The starting design is a 74-residue minibinder that lays its second and third helices against a bacterial Archease domain-containing protein. All structures and binding effects here are predictions from computer-generated interfaces, not measurements.

Target sequence: MKKNYKFLEHTADLKVQTEGKNLEELFLNVLTAVFEACRPEIKNKKLKFRKINIKAEDLESLLINFLSEVLYLSDINNEIYFKARFDKLTHQELIAEICGYKVERFGLEIKAVTWHDLEIKKQKRKWQATILFDI

Starting design: NSLEELMPQVSDSMSDDEAIDAFLAAEGRQDAREAELRAQGATEAELDEFRRQMEEINERANDELIEREARRAQ

A model of the two together, with the target as the first chain:
């Protein structure tokens, strides 16, 4: 017999908008906003460091790849991140070391960053990014 | 004295944010030293030992940072 049903996907979204005076501040502010939104419970403030080395064809792709990588690292290591040293940050390449803590518990789980409604704008005095995450 | 350069440079007078920046800066110096050793022909075993030594230094500095926070909270 043929099945008379289908599975529909239902997801909730988190929309983040951040600003920065330059690209480093913009990327750092997105990083901190994402992991603040996770509402992490931290008992041990032992610093953890992770290296990031990524390339992309444009700035929007670079931001997506960066956020995807930090979410991946967060998931496999049970960590959140709140500071970074950027060794290189162009529109096509990011080399950084990020710093954070081990997490006892996430209050909100962020599953992925999405391309939907992604926007990066440059104004004379600041950058602005709007990003949508699946939760 | 080259090991001293590779340690986080933390003092009791630093803010927490400054102390964390000192750790990030030290990680940068450790990375540069590793690249230098590789360029000079270090084997993978020698690089693994260097990384282990850096992990030890960073672990001890991390423990001191936690003790520093406890002292300042009193």
């Amino acid at each position: 017999m043929k099945k008379n049903y289908k599975f529909l996907e239902h997801t909730a979204d988190l929309k983040v908008q951040t600003e920065g005076k330059n690209l480093e501040e913009l990327f750092l502010n997105v990083l901190t906003a994402v992991f603040e939104a996770c509402r992490p419970e931290i008992k041990n403030k032992k610093l953890k460091f992770r290296k990031i080395n990524i390339k992309a064809e444009d700035l929007e792709s670079l931001l997506i790849n960066f956020l995807s990588e930090v979410l991946y690292l967060s998931d496999i290591n049970n960590e959140i991140y709140f500071k970074a040293r950027f060794d290189k940050l162009t529109h096509q390449e990011l080399i950084a070391e990020i710093c954070g803590y081990k997490v006892e518990r996430f209050g909100l789980e962020i599953k992925a960053v999405t391309w939907h409604d992604l926007e990066i704008k440059k104004q004379k005095r600041k950058w602005q990014a709007t990003i949508l995450f699946d939760i | 004295n080259s090991l001293e350069e590779l340690m986080p440079q933390v003092s009791d007078s630093m803010s927490d944010d400054e102390a964390i920046d000192a750790f990030l800066a030290a990680e940068g110096r450790q990375d540069a030293r590793e690249a230098e050793l590789r360029a000079q022909g270090a084997t993978e075993a020698e690089l693994d030992e260097f990384r282990r030594q850096m992990e030890e230094i960073n672990e001890r500095a991390n423990d001191e940072l936690i003790e520093r926070e406890a002292r300042r909270a009193q």

On binder helix 2, Ile20, Phe23 and Leu24 cover a largely strand-based target surface that includes Leu47, Phe49 and Phe82. Binder Asp17, Asp21 and Asp31 pair with nearby positive charges. Helix 3 follows the target loop from Lys45 to Leu47. Each step edits the best design so far, called the reference, and is compared with it.

## Step 1: D21E

The binder with D21E is predicted to be comparable to the reference. Glutamate keeps the aspartate's salt bridge to target Lys83, suggesting that this helix 2 site tolerates a longer acid. Asp21 stays.

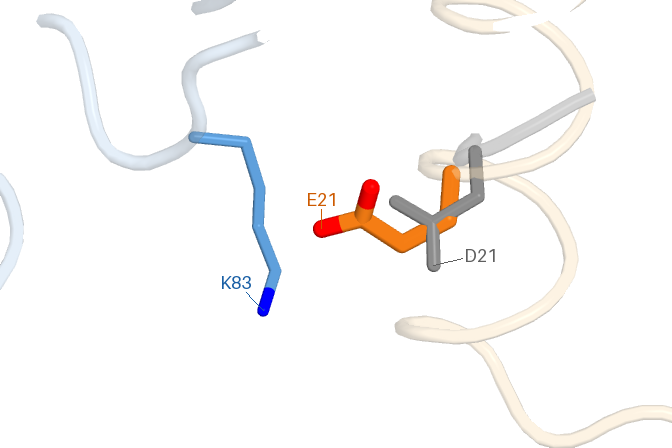
D21E beside target Lys83, with the old side chain gray, the new one orange and target residues blue. Only one of the repeated predictions is pictured each time, with dashes for its possible hydrogen bonds; the text goes by what most predictions agree on, which may be fewer bonds.

## Step 2: I20W

In the model, I20W seems to hurt binding. Binder Ile20 rests against target Leu47, Phe82 and Lys83, whereas the tryptophan variant cannot be placed reliably. Its double ring may be too bulky here, and the edit is dropped.

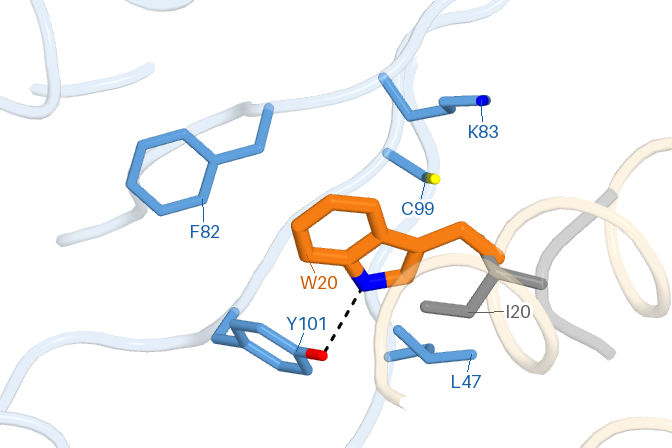
I20W with target Leu47, Phe82 and Lys83.

## Step 3: D17W

Predicted affinity following D17W turns out far lower. The edit removes a helix 2 salt bridge to target Lys83 and leaves the binding geometry uncertain. Lost charge, added bulk or both could be responsible. Asp17 is retained.

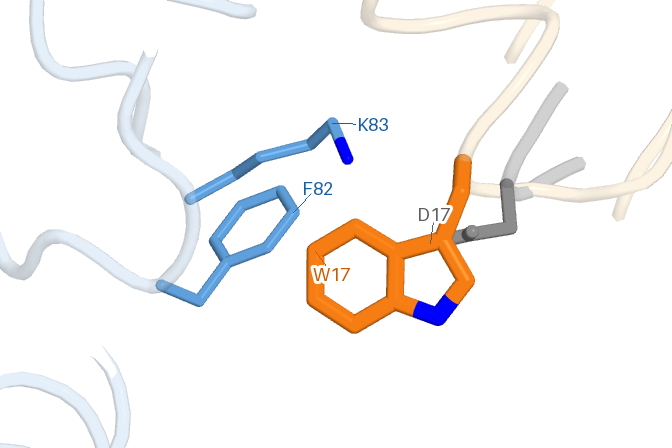
D17W with target Phe82 and Lys83.

## Step 4: E59Y

With E59Y, the binder is expected to perform like the reference. On helix 3, a salt bridge to target Lys46 gives way to tyrosine packing against the same lysine. That charge pair appears dispensable, but the edit is not kept.

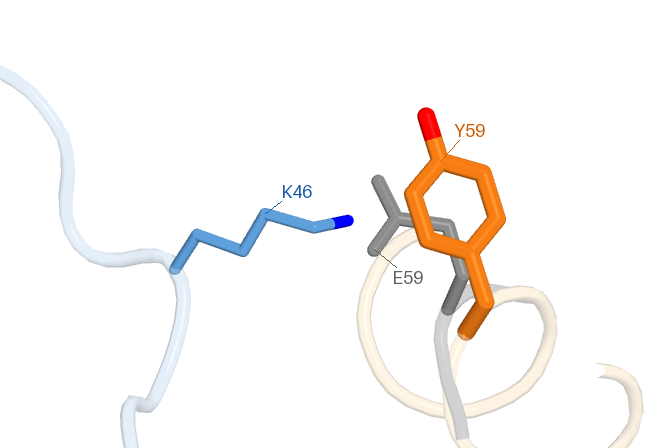
E59Y beside target Lys46.

## Step 5: E69S

Against the reference, E69S likely wins on predicted binding. Glu69 on binder helix 3 pairs with target Lys45, while the small, neutral serine makes no lasting contact. Elsewhere, binder Asp21 gains packing against target Lys83. These contacts do not clearly explain why giving up a salt bridge helps. E69S is carried forward.

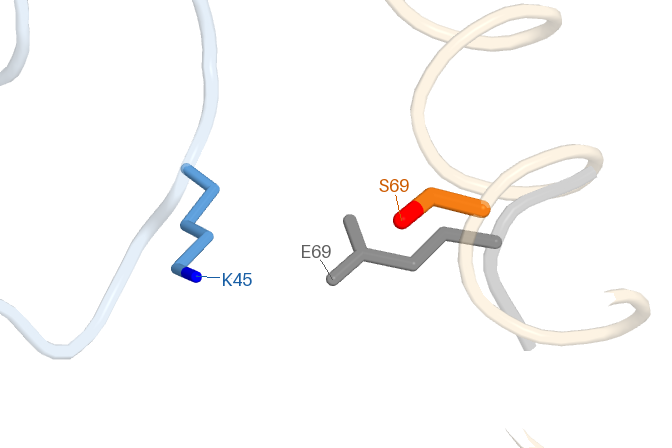
E69S beside target Lys45.

## Step 6: I20Y

Carrying I20Y, the modelled complex appears less stable than the reference. Tyrosine keeps target Lys83 but trades Leu47 and Phe82 for Phe49 and Cys99. Binder Asp16 gains contacts with target Lys45 and Tyr101, while binder Asp21 loses target Lys83 and binder Leu24 loses target Phe49. The ring seems to shift helix 2 into a poorer arrangement, so Ile20 stays.

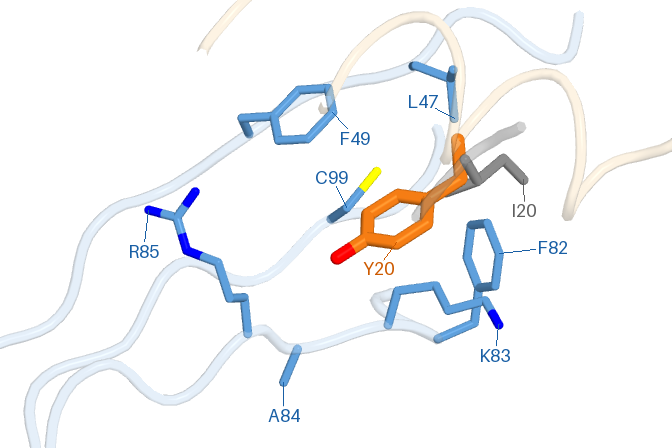
I20Y among target Leu47, Phe49, Phe82, Lys83 and Cys99.

## Step 7: L65V

The binder with L65V is predicted to be far weaker than the reference. Leucine reaches from helix 3 to target Leu47, but valine holds no stable contact. Packing of binder Asp21 on target Lys83 and binder Asn62 on target Lys46 also disappears. Valine's shorter reach and lower helix propensity may both contribute. Leu65 is retained.

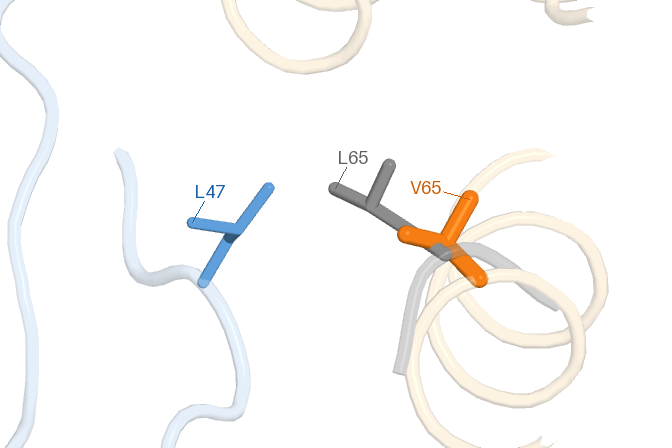
L65V beside target Leu47.

## Step 8: G28Q

G28Q seems to hurt computed binding. Glycine on helix 2 only grazes target Arg85, whereas glutamine lies against it. However, binder Asp31 loses its salt bridge to that arginine, and binder Leu24 loses target Ala84. The added side chain may crowd out better interactions, and it is not kept.

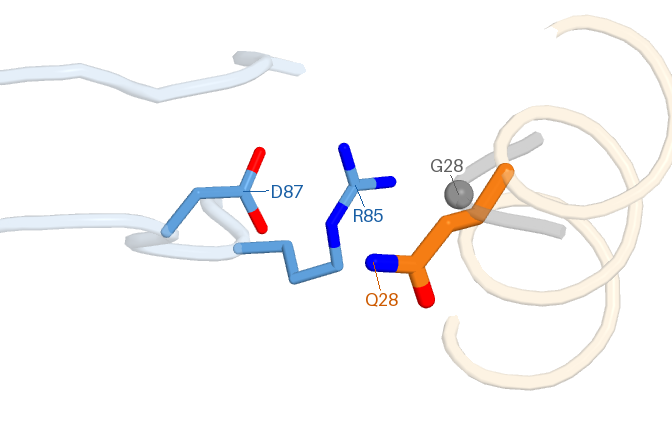
G28Q with target Arg85 and Asp87.

## Step 9: L24F

Predicted affinity following L24F is lower. Like leucine, phenylalanine touches target Phe49, Lys83, Ala84, Arg85, Glu97 and Cys99 and keeps a backbone hydrogen bond to Arg85. Its neighbours change, however. Binder Ile20 gains target Cys99, and binder Glu27 trades packing on target Phe49 for a salt bridge to Lys51. Binder Asp21 loses packing on target Lys83, and binder Asp31 loses its bridge to target Arg85. The rigid ring probably fits at their expense, and Leu24 stays.

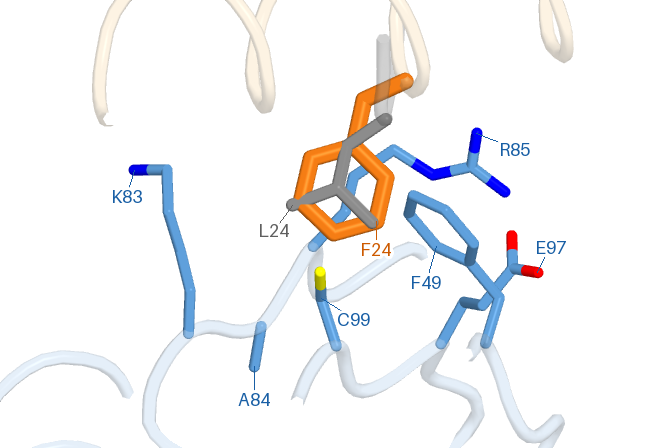
L24F among target Phe49, Lys83, Ala84, Arg85, Glu97 and Cys99.

## Step 10: L24M

With L24M, the binder is expected to match the reference. Methionine preserves leucine's contacts and adds target Ile98, while binder Glu27 stops packing against target Glu97 and binder Asp31 no longer lies close to it. A flexible nonpolar chain seems to suit this central site, though without a net gain. The reference is unchanged.

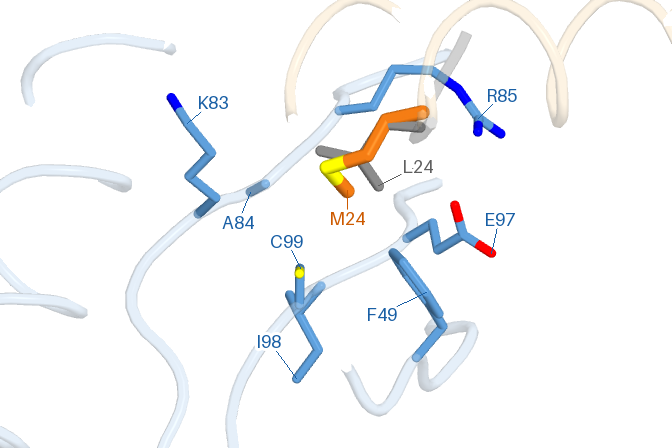
L24M among target Phe49, Arg85, Glu97, Ile98 and Cys99.

## Step 11: I20L

Against the reference, I20L likely loses on predicted binding, and by a wide margin. Leucine still touches target Leu47 and Phe82, but neither it nor binder Asp21 packs against target Lys83. Because the two side chains are isomers, the result suggests that branching shape matters here. Ile20 is retained.

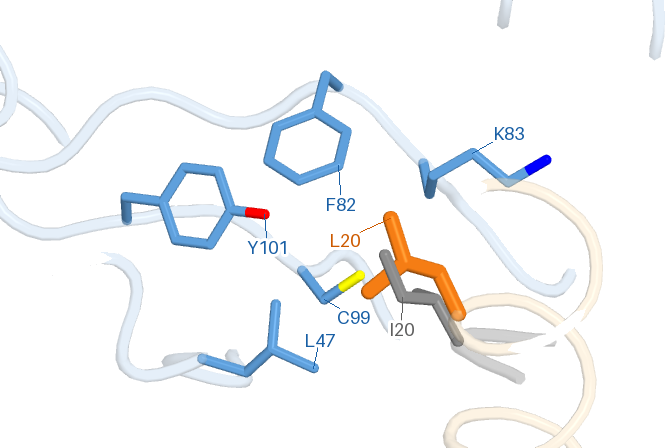
I20L with target Leu47, Phe82 and Lys83.

## Step 12: L24E

Carrying L24E, the modelled complex appears far less stable than the reference, and no dependable arrangement emerges. Glutamate in leucine's place would bury a charge against target Phe49 and Cys99, near the acidic Glu97, which plausibly explains the loss. The edit is dropped.

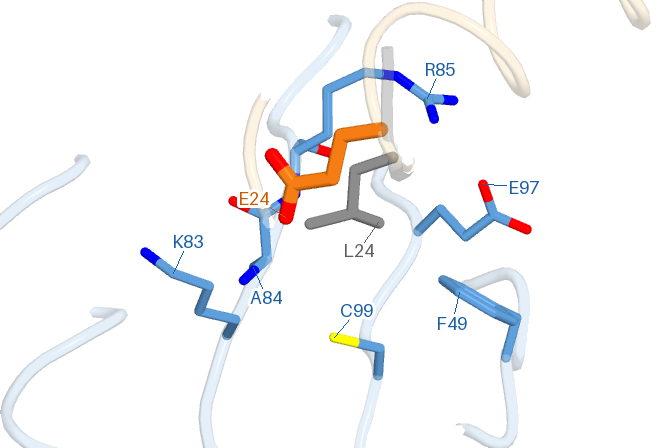
L24E overlaid on the reference pose, with target Phe49, Arg85, Glu97 and Cys99.

## Step 13: N62Y

The binder with N62Y is predicted to be much weaker than the reference. Asn62 on binder helix 3 nestles against target Lys46 and Leu47 and hydrogen-bonds to the Leu47 backbone. The variant's placement is unresolved, but tyrosine is probably too long to reproduce that bond. Asn62 stays.

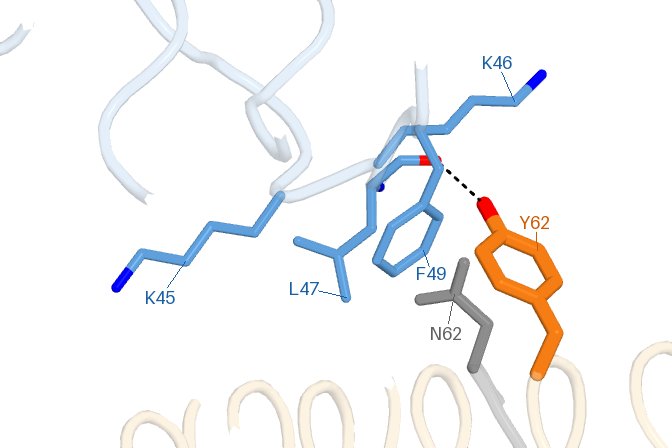
N62Y with target Lys45, Lys46, Leu47 and Phe49.

## Step 14: I66M

In the model, I66M seems to help binding. Both side chains lie against target Lys45 and Lys46, and on the other helix binder Asp31 is no longer near the like-charged target Glu97. Methionine may adapt well to the lysines' hydrocarbon stems, but the unchanged local contacts leave the cause open. I66M joins E69S in the reference.

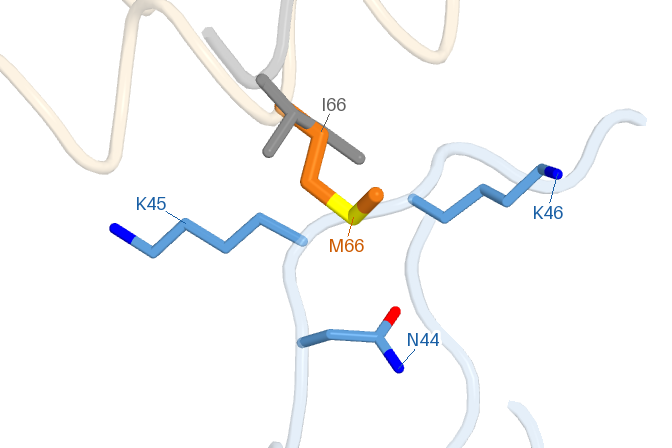
I66M with target Asn44, Lys45 and Lys46.

## Step 15: E27R

Predicted affinity following E27R turns out higher. Glu27 on binder helix 2 sits against target Phe49 and Glu97, bringing two acids together. Arginine keeps that packing and turns the repulsion into a salt bridge, the likely source of the gain. Binder Leu65 also regains contact with target Leu47, although binder Asp31 again approaches target Glu97. E27R is carried forward.

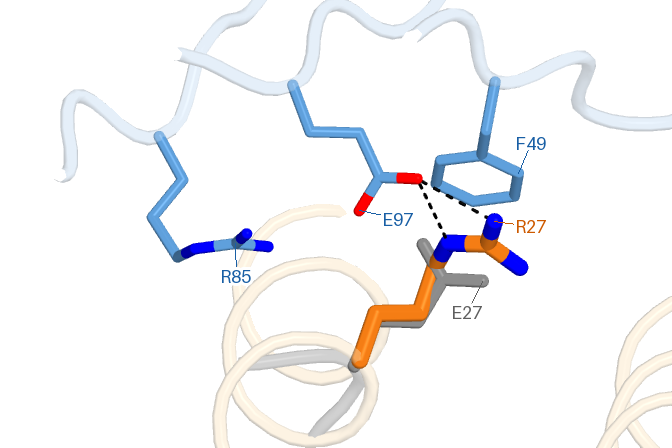
E27R with target Phe49, Arg85 and Glu97.

## Step 16: M66I

With M66I, the binder is expected to perform like the reference. Isoleucine again covers target Lys45 and Lys46, while binder Asp63 loses a salt bridge to target Lys46. Methionine's earlier advantage is thus not evident alongside binder Arg27 and may depend on context. Met66 stays.

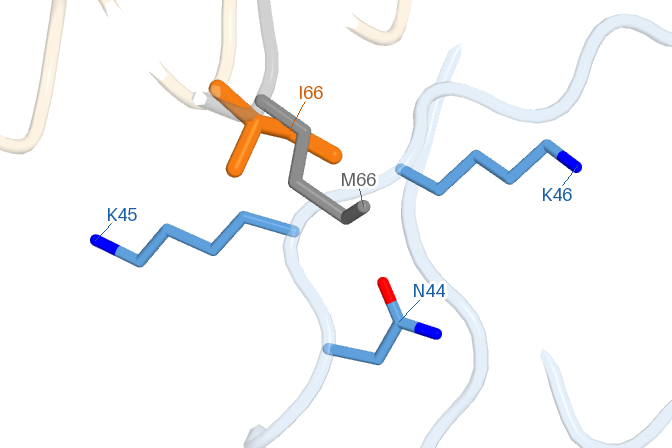
M66I with target Asn44, Lys45 and Lys46.

## Step 17: E59K

Against the reference, E59K likely ties on predicted binding. The new lysine has no persistent partner, target Lys46 loses its bridges to binder positions 59 and 63, and binder Leu65 loses target Leu47. The tie again suggests that charge pairing with Lys46 contributes little, though it is unclear why the lost packing is tolerated. Glu59 is retained.

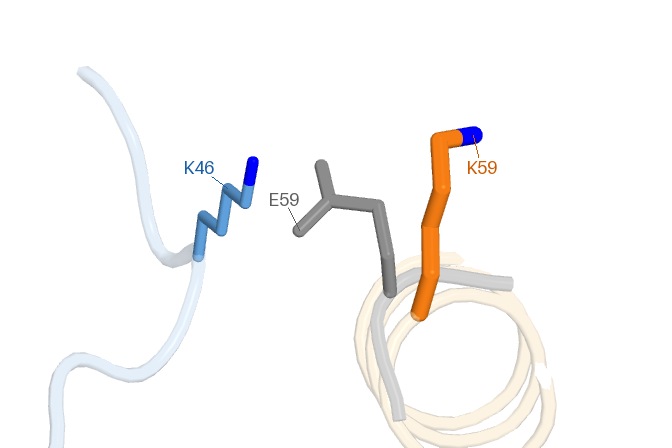
E59K beside target Lys46.

## Final design

The best design combines E27R, I66M and E69S. It is predicted to bind far better than the start, with a confidently modelled interface.

Final sequence: NSLEELMPQVSDSMSDDEAIDAFLAARGRQDAREAELRAQGATEAELDEFRRQMEEINERANDELMERSARRAQ

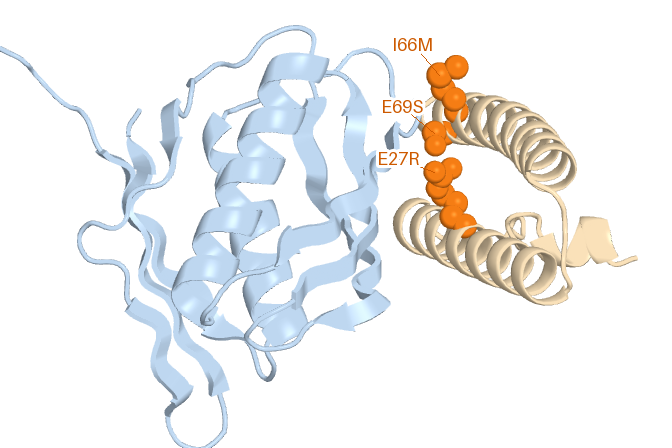
The final complex, with the target pale blue, the binder pale orange and side chains that differ from the start as orange spheres.

## What the target favors

The predictions favor a closely fitted nonpolar centre on binder helix 2, with isoleucine at 20 and leucine or methionine at 24. Around it they favor aspartate at 17 and either acid at 21 for target Lys83, arginine at 27 for target Glu97, and glycine at 28 to leave room for target Arg85.

On binder helix 3, they favor asparagine at 62 for the target loop's backbone, leucine at 65, methionine or isoleucine at 66, and serine over glutamate at 69. Position 59 accepts acidic, basic and aromatic side chains, so a modelled salt bridge is not necessarily a valuable one.

The predictions argue against aromatic rings at binder positions 17, 20, 24 and 62, an acid at 24, and the seemingly conservative choices of leucine at 20 and valine at 65.